Researcher: The target is a bacterial glutamyl-tRNA amidotransferase.

Target sequence: MAILDELNDALKEAMKTKEKAKLDAIRQVKSEIEEKRAEKGEDITDELVLGVIKSYVKKMTKAVEEYQSLGDRGTEMAEKIQFEIDFLGTWLPEQVSDEDVEKIVDEVLSEMGEVDISQMGKVIGAVMAKGDGIDGGTVSKIVKGKLS

Starting binder: QRRPFSREDAKFMYRLPMRFSSQEIEAGGSGSRLRVAVEFAIEDARANGLEKELRELEALLEEMQ

Predicted structure:
Amino acid sequence: MAILDELNDALKEAMKTKEKAKLDAIRQVKSEIEEKRAEKGEDITDELVLGVIKSYVKKMTKAVEEYQSLGDRGTEMAEKIQFEIDFLGTWLPEQVSDEDVEKIVDEVLSEMGEVDISQMGKVIGAVMAKGDGIDGGTVSKIVKGKLS
Amino acid sequence: QRRPFSREDAKFMYRLPMRFSSQEIEAGGSGSRLRVAVEFAIEDARANGLEKELRELEALLEEMQ
């Protein structure tokens, strides 16, 4: 079943159960999906939907850390943000940290020997093959920095 | 001292206190426990020149008083 279909089913269920927080989270993600689709002129694929969810969760993770740093004054915000991270994270594969992505890039570069920037696509492909949950944007950024 | 979010992040983040305060008000609360988040979002909006967002946040803050 397509991930967009799963989001729509979850929205319908949240409406039936009157779970406002879930409704709001799904609506925010769907709004960002439509923005991305319109910007790129693309069909809504699972790849586009996952990318939007991942980006949203990443921004929410940055936000939750900010409010957690405020101690008691930030607790209510942090709890609400964490709920959205947890709920939307159920659609994401297990995520590899940026630190671990860099380790994987280093391993791949070591295995491949001498490579230049013209082979960047081959390097990225080899890194992405190491597992699910590897952020392609992070890989591209790290590989570009290491081969430049 | 808290560092304001960058312009791009601030454009995303200001909706959080707006949405969460609305949830609390709809549930019959005042939203007052979220005031610090509204104040931080105001700081972010000012630092980044986000005038529309600033006006919305200031209106919300007045309603919380």

Modeller: The structures and binding effects here may be plausible, but all are computed rather than measured.

Researcher: The binder's Leu34, in helix 2, rests against the target's Glu76 and Met77. Is L34F an upgrade?

Modeller: Yes, a predicted upgrade, and it becomes the running best. Phe34 keeps those contacts and reaches the target's Lys80, although the binder's Glu24 loses its salt bridge to that lysine. The ring may cover this patch more fully than leucine.

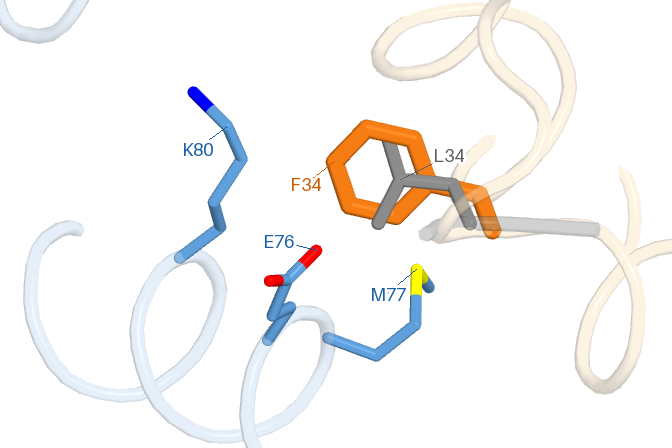
L34F beside the target's Glu76, Met77 and Lys80, with the old side chain gray, the new one orange and target residues blue. Dashes in these pictures mark polar contacts in a single prediction; the text follows the consensus of the predictions, so the two can differ.

Researcher: The binder's Arg2, in a loop, only grazes the target's Glu66. I'm worried R2E might wreck binding. Should I be?

Modeller: Yes, binding is predicted to worsen sharply, with no reliable placement for the binder. Putting a negative charge near Glu66 could turn attraction into repulsion.

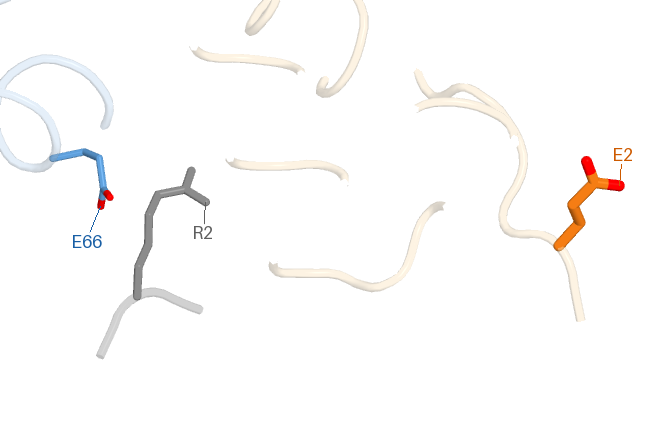
R2E near the target's Glu66, laid onto the earlier design's pose.

Researcher: The binder's Arg19, in helix 1, lies against the target's Gln28, hydrogen-bonds to Tyr56 and forms a salt bridge with Glu84. Arg33, in helix 2, pairs with the target's Glu76 but sits near Lys80. Does R19T+R33K make a better binder than the running best?

Modeller: No, a far poorer one in the prediction, with an uncertain pose. I suspect threonine, which lacks arginine's reach and charge, but the two mutations can't be separated.

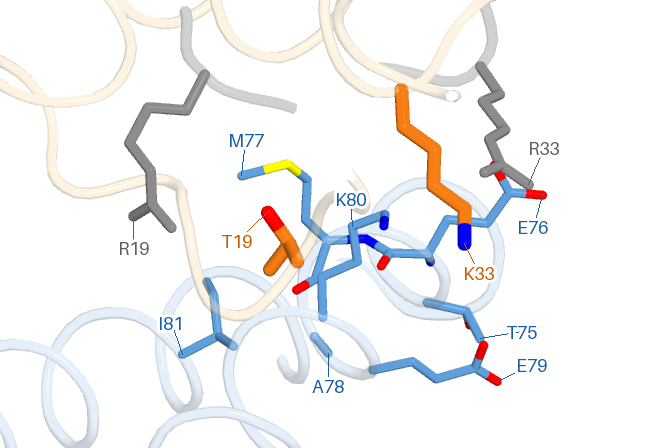
R19T+R33K laid onto the earlier design's pose, with target residues including Glu76, Met77 and Lys80.

Researcher: In helix 2, the binder's Val36 touches the target's Arg73, and Ala37 nestles against Tyr67 and Met77. Is V36W+A37I an upgrade?

Modeller: No, a large predicted downgrade. Both positions keep their partners, and Trp36 adds the target's Leu70, so the contacts don't explain it. The extra bulk may crowd the helix against the target.

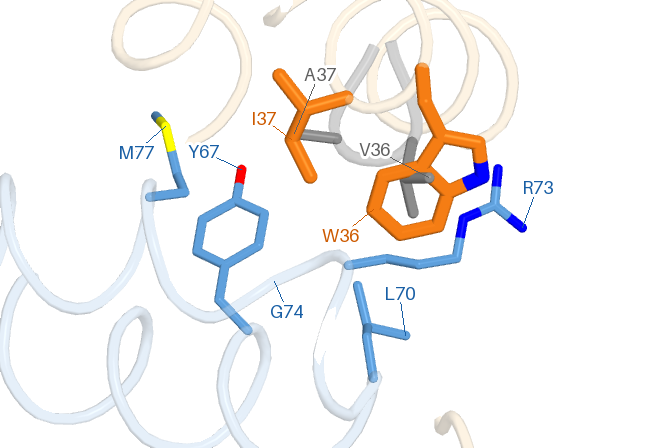
V36W+A37I with the target's Tyr67, Leu70, Arg73 and Met77.

Researcher: The binder's Met13, in helix 1, leans on the target's Lys62 and Ala63. Should I worry that M13Q might wreck binding?

Modeller: Yes, predicted binding falls a long way, and the pose becomes doubtful. Glutamine may give up methionine's nonpolar packing without gaining a strong polar interaction in return.

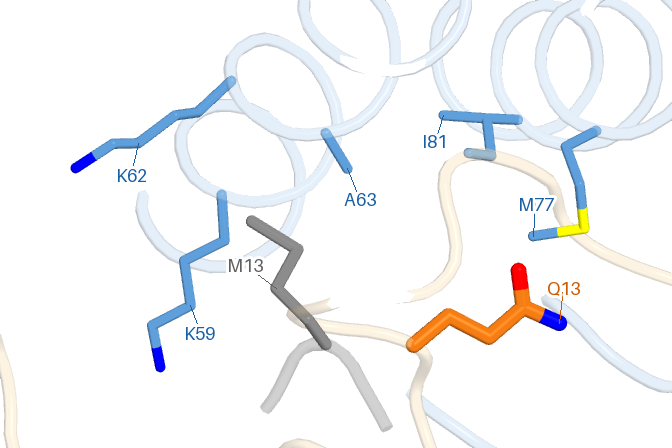
M13Q laid onto the earlier design's pose, near the target's Lys59, Lys62 and Ala63.

Researcher: The binder's loop residue Phe5 rests on the target's Glu66, and Arg19 still engages Gln28, Tyr56 and Glu84. Does F5N+R19N beat the running best?

Modeller: No, it's predicted to be a much poorer binder, with no dependable pose. Asparagine probably can't span the gap that Arg19 does, though losing Phe5 could also contribute.

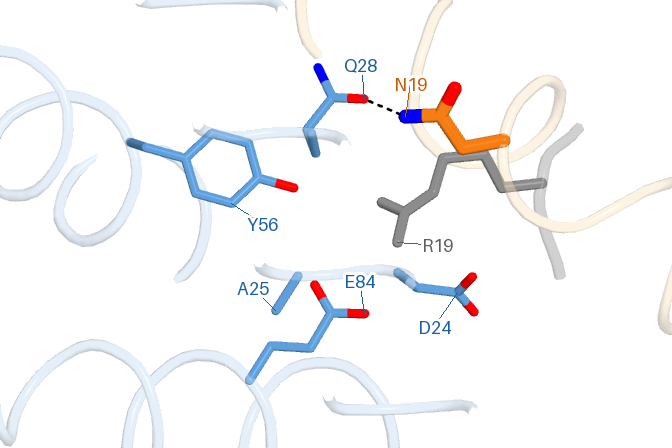
The R19N mutation with target residues including Gln28, Tyr56 and Glu84.

Researcher: The binder's Phe12, in helix 1, sits against the target's Tyr56, Lys59 and Met60. Is F12W an upgrade?

Modeller: No, a steep predicted downgrade, and the binder has no convincing placement. Tryptophan is also aromatic, but its double ring may be too large for this spot.

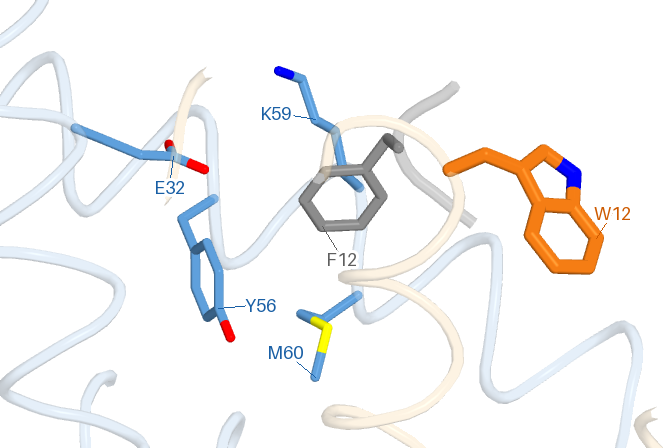
F12W laid onto the earlier design's pose, near the target's Tyr56, Lys59 and Met60.

Researcher: I'm worried about F5L, which replaces the binder's ring lying on the target's Glu66. Should I be?

Modeller: No, it should enhance binding according to the prediction, and it joins L34F in the running best. Leu5 still touches Glu66, and the binder's Met13 now does too. A smaller nonpolar side chain may let the loop and helix settle more comfortably.

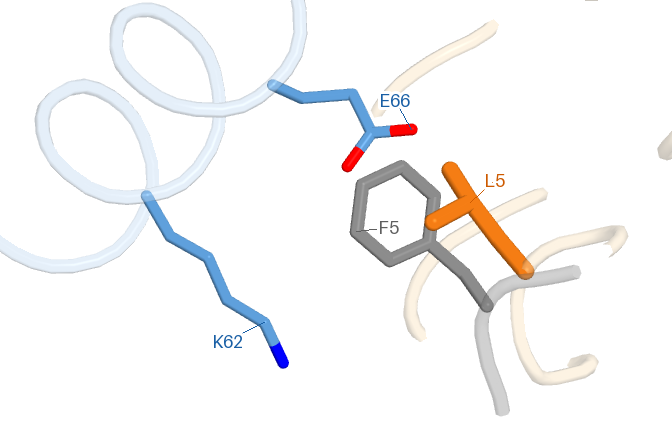
F5L beside the target's Lys62 and Glu66.

Researcher: The binder's Met13 now contacts the target's Ala63, Glu66 and Tyr67. Does M13K give a better binder?

Modeller: No, the prediction makes it a poorer one. Lys13 forms a salt bridge with Glu66 and stays against Tyr67, but leaves Ala63. The new charge pair apparently doesn't repay the lost packing.

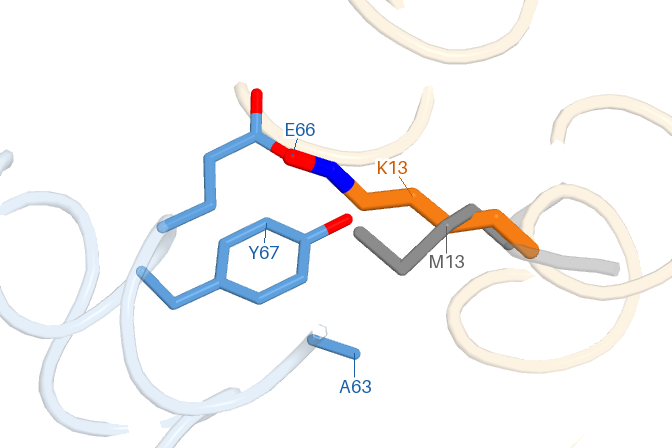
M13K with the target's Ala63, Glu66 and Tyr67.

Researcher: Is F12K an upgrade, given that the binder's Phe12 lies against the target's Tyr56, Lys59 and Met60?

Modeller: No, a large predicted downgrade, with no trustworthy pose. Lysine removes the ring and would bring a positive charge near Lys59. Together with F12W, this suggests the site is particular about both size and chemistry.

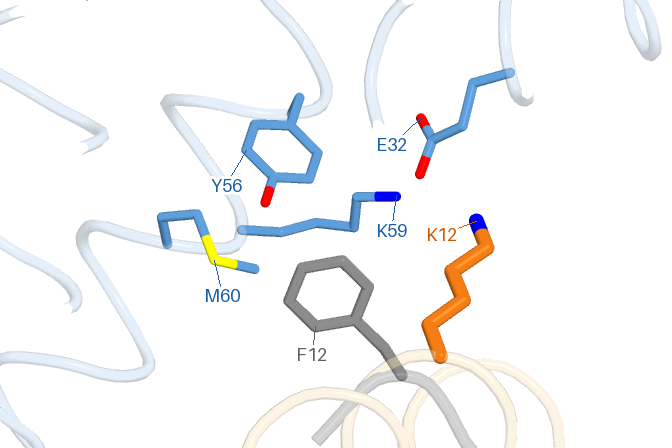
F12K near the target's Glu32, Tyr56, Lys59 and Met60.

Researcher: M13R also replaces the binder's methionine beside the target's Ala63, Glu66 and Tyr67. Should I fear for binding?

Modeller: No, binding is predicted to improve, and M13R enters the running best. Arg13 forms a salt bridge with Glu66 while keeping the Ala63 contact that lysine loses, so it may supply charge and packing together. Elsewhere, the binder's Arg15 gains a salt bridge to the target's Glu32, while the binder's Asp9 loses one to Lys62.

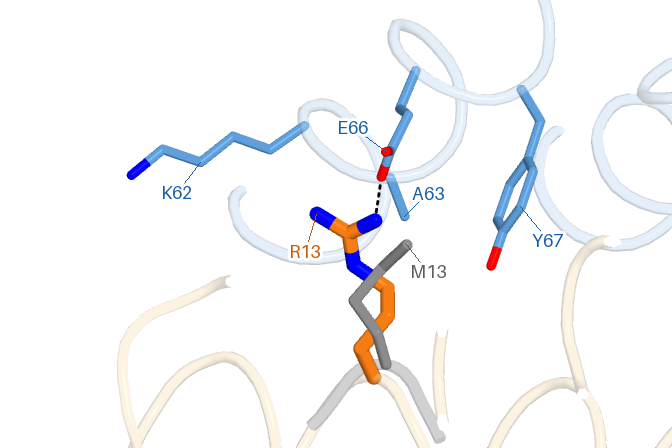
M13R with the target's Lys62, Ala63, Glu66 and Tyr67.

Researcher: The binder's Pro17, in helix 1, just brushes the target's Met77, and Ala41, in helix 2, has no lasting target contact. Is the P17V+A41S version the better binder?

Modeller: Yes, it's predicted to be, and both mutations carry forward. Val17 only skims the target's Tyr67 and Met77, and Ser41 stays clear. However, the binder's Arg13 gains Tyr67, Leu16 gains Met77, and Asp9 recovers its bridge to Lys62. Removing proline may regularize helix 1, but neither mutation is tested alone.

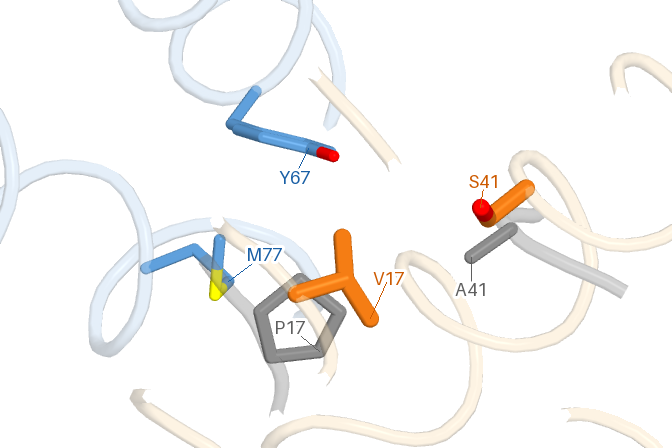
P17V+A41S with the target's Tyr67 and Met77.

Researcher: The binder's Glu8, in helix 1, forms a salt bridge with the target's Lys59, and Arg19 holds Gln28, Tyr56 and Glu84. Is E8Q+R19H an upgrade?

Modeller: No, a predicted downgrade. Gln8 hardly reaches Lys59. His19 touches the target's Asp24 and hydrogen-bonds to Gln28 and Glu84, but lets go of Tyr56. Both salt bridges disappear, and the binder's Phe12 and Leu16 lose methionine contacts. Either mutation could be responsible.

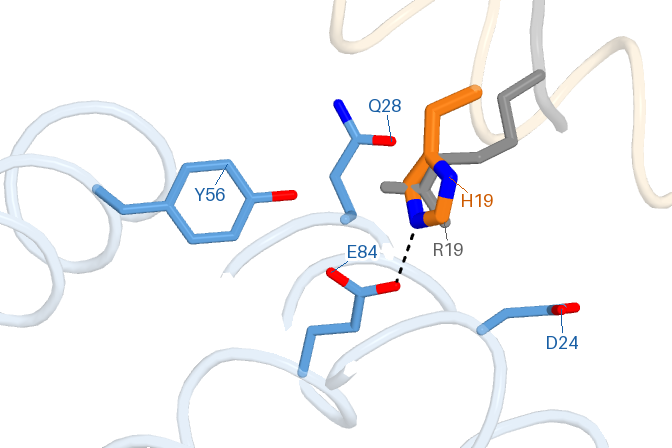
The R19H mutation with the target's Asp24, Gln28, Tyr56 and Glu84.

Researcher: The binder's Arg13 touches the target's Ala63, pairs with Glu66 and hydrogen-bonds to Tyr67. Phe40, in helix 2, covers the target's Glu66 and Leu70. I'm worried R13F+F40L might wreck binding. Should I be?

Modeller: Yes, predicted binding is much worse. Phe13 touches the same neighbors but can make neither the salt bridge nor the hydrogen bond, and Leu40 keeps only Leu70. Those missing polar links are a plausible cause, though this pair doesn't isolate them.

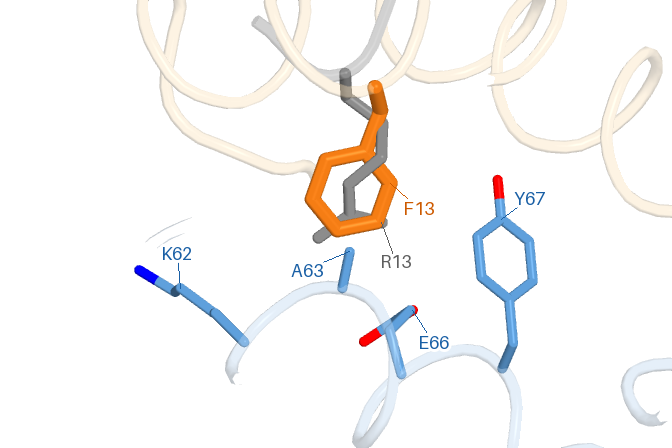
The R13F mutation with the target's Lys62, Ala63, Glu66 and Tyr67.

Researcher: The binder's Phe34 spreads across the target's Glu76, Met77 and Lys80. Does F34Q outdo the running best?

Modeller: No, they're predicted to be on par, so Phe34 stays. Gln34 keeps Met77 and hydrogen-bonds to Glu76, which may offset losing Lys80. The position seems not to require a ring.

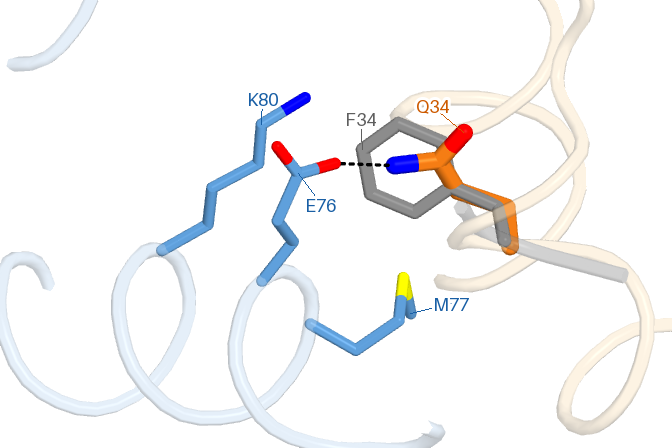
F34Q with the target's Glu76, Met77 and Lys80.

Researcher: The binder's Phe40 lies over the target's Glu66 and Leu70. Is F40Q an upgrade?

Modeller: No, more of a sidegrade in the prediction, and it isn't kept. Gln40 has only faint contact with Glu66, Tyr67 and Leu70, and the binder's Val36 loses Leu70. That packing probably contributes little.

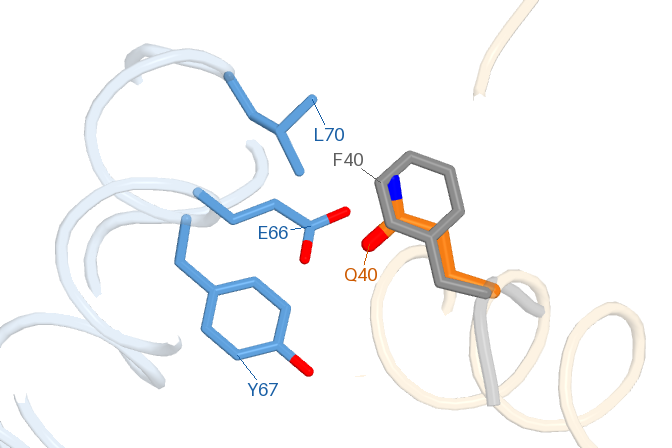
F40Q with the target's Glu66, Tyr67 and Leu70.

Researcher: The binder's Arg33 forms a salt bridge with the target's Glu76. Should I worry about R33Q?

Modeller: No, it seems to leave predicted binding alone, and the running best stands. Gln33 still rests on Glu76 without the charge pair. That bridge looks dispensable, which points to position 19 as the likelier trouble in R19T+R33K.

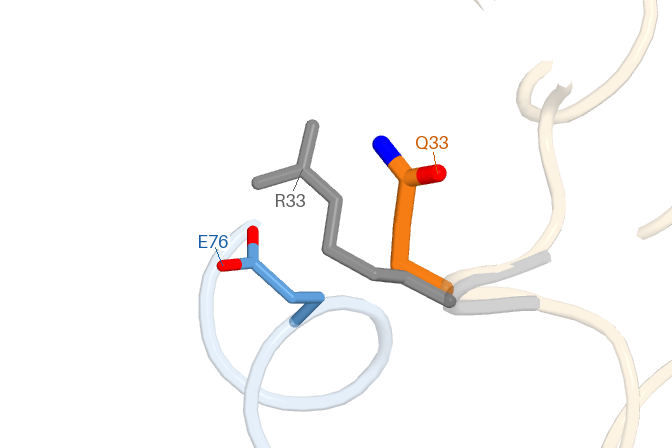
R33Q beside the target's Glu76.

Researcher: The binder's Glu8 pairs with the target's Lys59. Does E8D make a better binder?

Modeller: No, the predictions are about level, so Glu8 remains. The shorter Asp8 makes no consistent target contact. Losing this bridge apparently costs little, hinting that R19H is the more damaging half of E8Q+R19H.

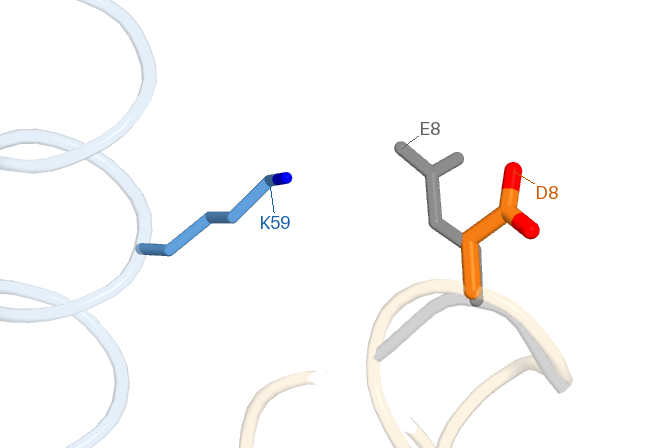
E8D near the target's Lys59.

Researcher: The binder's Leu5 now only grazes the target's Lys62. Is L5F an upgrade?

Modeller: No, a predicted downgrade. Phe5 settles against Lys62, so the extra contact doesn't explain the loss. The result does agree with F5L: leucine seems to suit this loop better.

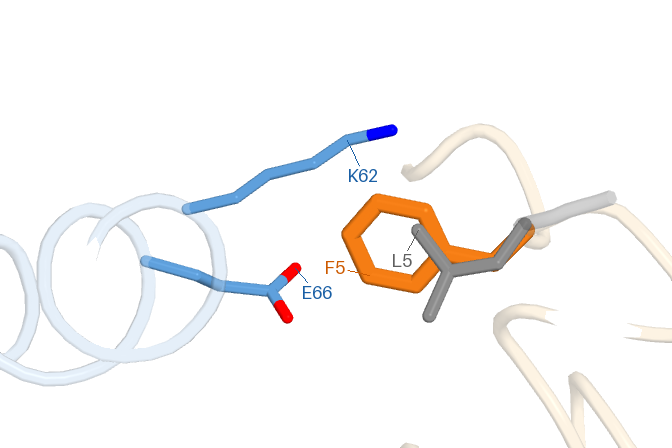
L5F with the target's Lys62 and Glu66.

Researcher: Which design comes out best overall?

Modeller: The one carrying F5L+M13R+P17V+L34F+A41S. It is predicted to bind far better than the start, with a confidently modelled interface.

Its sequence is: QRRPLSREDAKFRYRLVMRFSSQEIEAGGSGSRFRVAVEFSIEDARANGLEKELRELEALLEEMQ

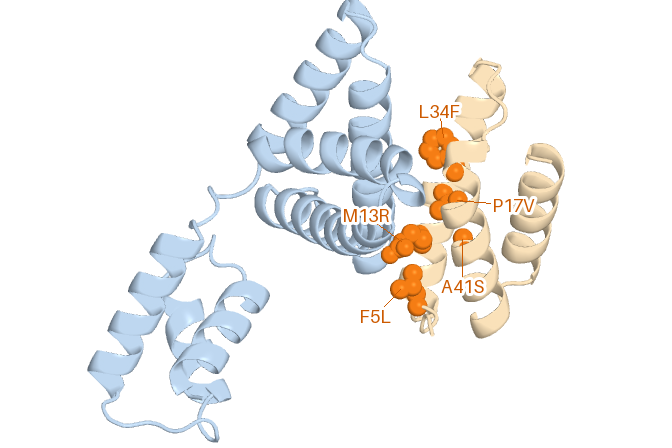
The whole final complex, with the target pale blue, the binder pale orange and side chains that differ from the start as orange spheres.

Researcher: What does this target want from a binder?

Modeller: The predictions favor an interface carried mainly by the binder's helix 1. Phe12 fits against the target's Tyr56, Lys59 and Met60, where neither a larger ring nor lysine is tolerated. Arginine suits position 13, combining packing on Ala63 with polar links to Glu66 and Tyr67. Arg19 reaches the target's Gln28, Tyr56 and Glu84, and every variant replacing it fares worse, though always alongside another mutation. The binder's Leu16 and Phe20 cover the nonpolar patch around the target's Met77 and Ile81, but their importance is untested.

In the binder's loop, the predictions favor arginine over glutamate at 2 and leucine over phenylalanine at 5. They also favor Val17 with Ser41, as a pair. Helix 2 is more forgiving: phenylalanine beats leucine at 34, and glutamine is tolerated at 33, 34 or 40. The things to avoid are enlarging 36 and 37 together, placing negative charge near the target's Glu66, and assuming that an added contact or salt bridge will improve predicted binding.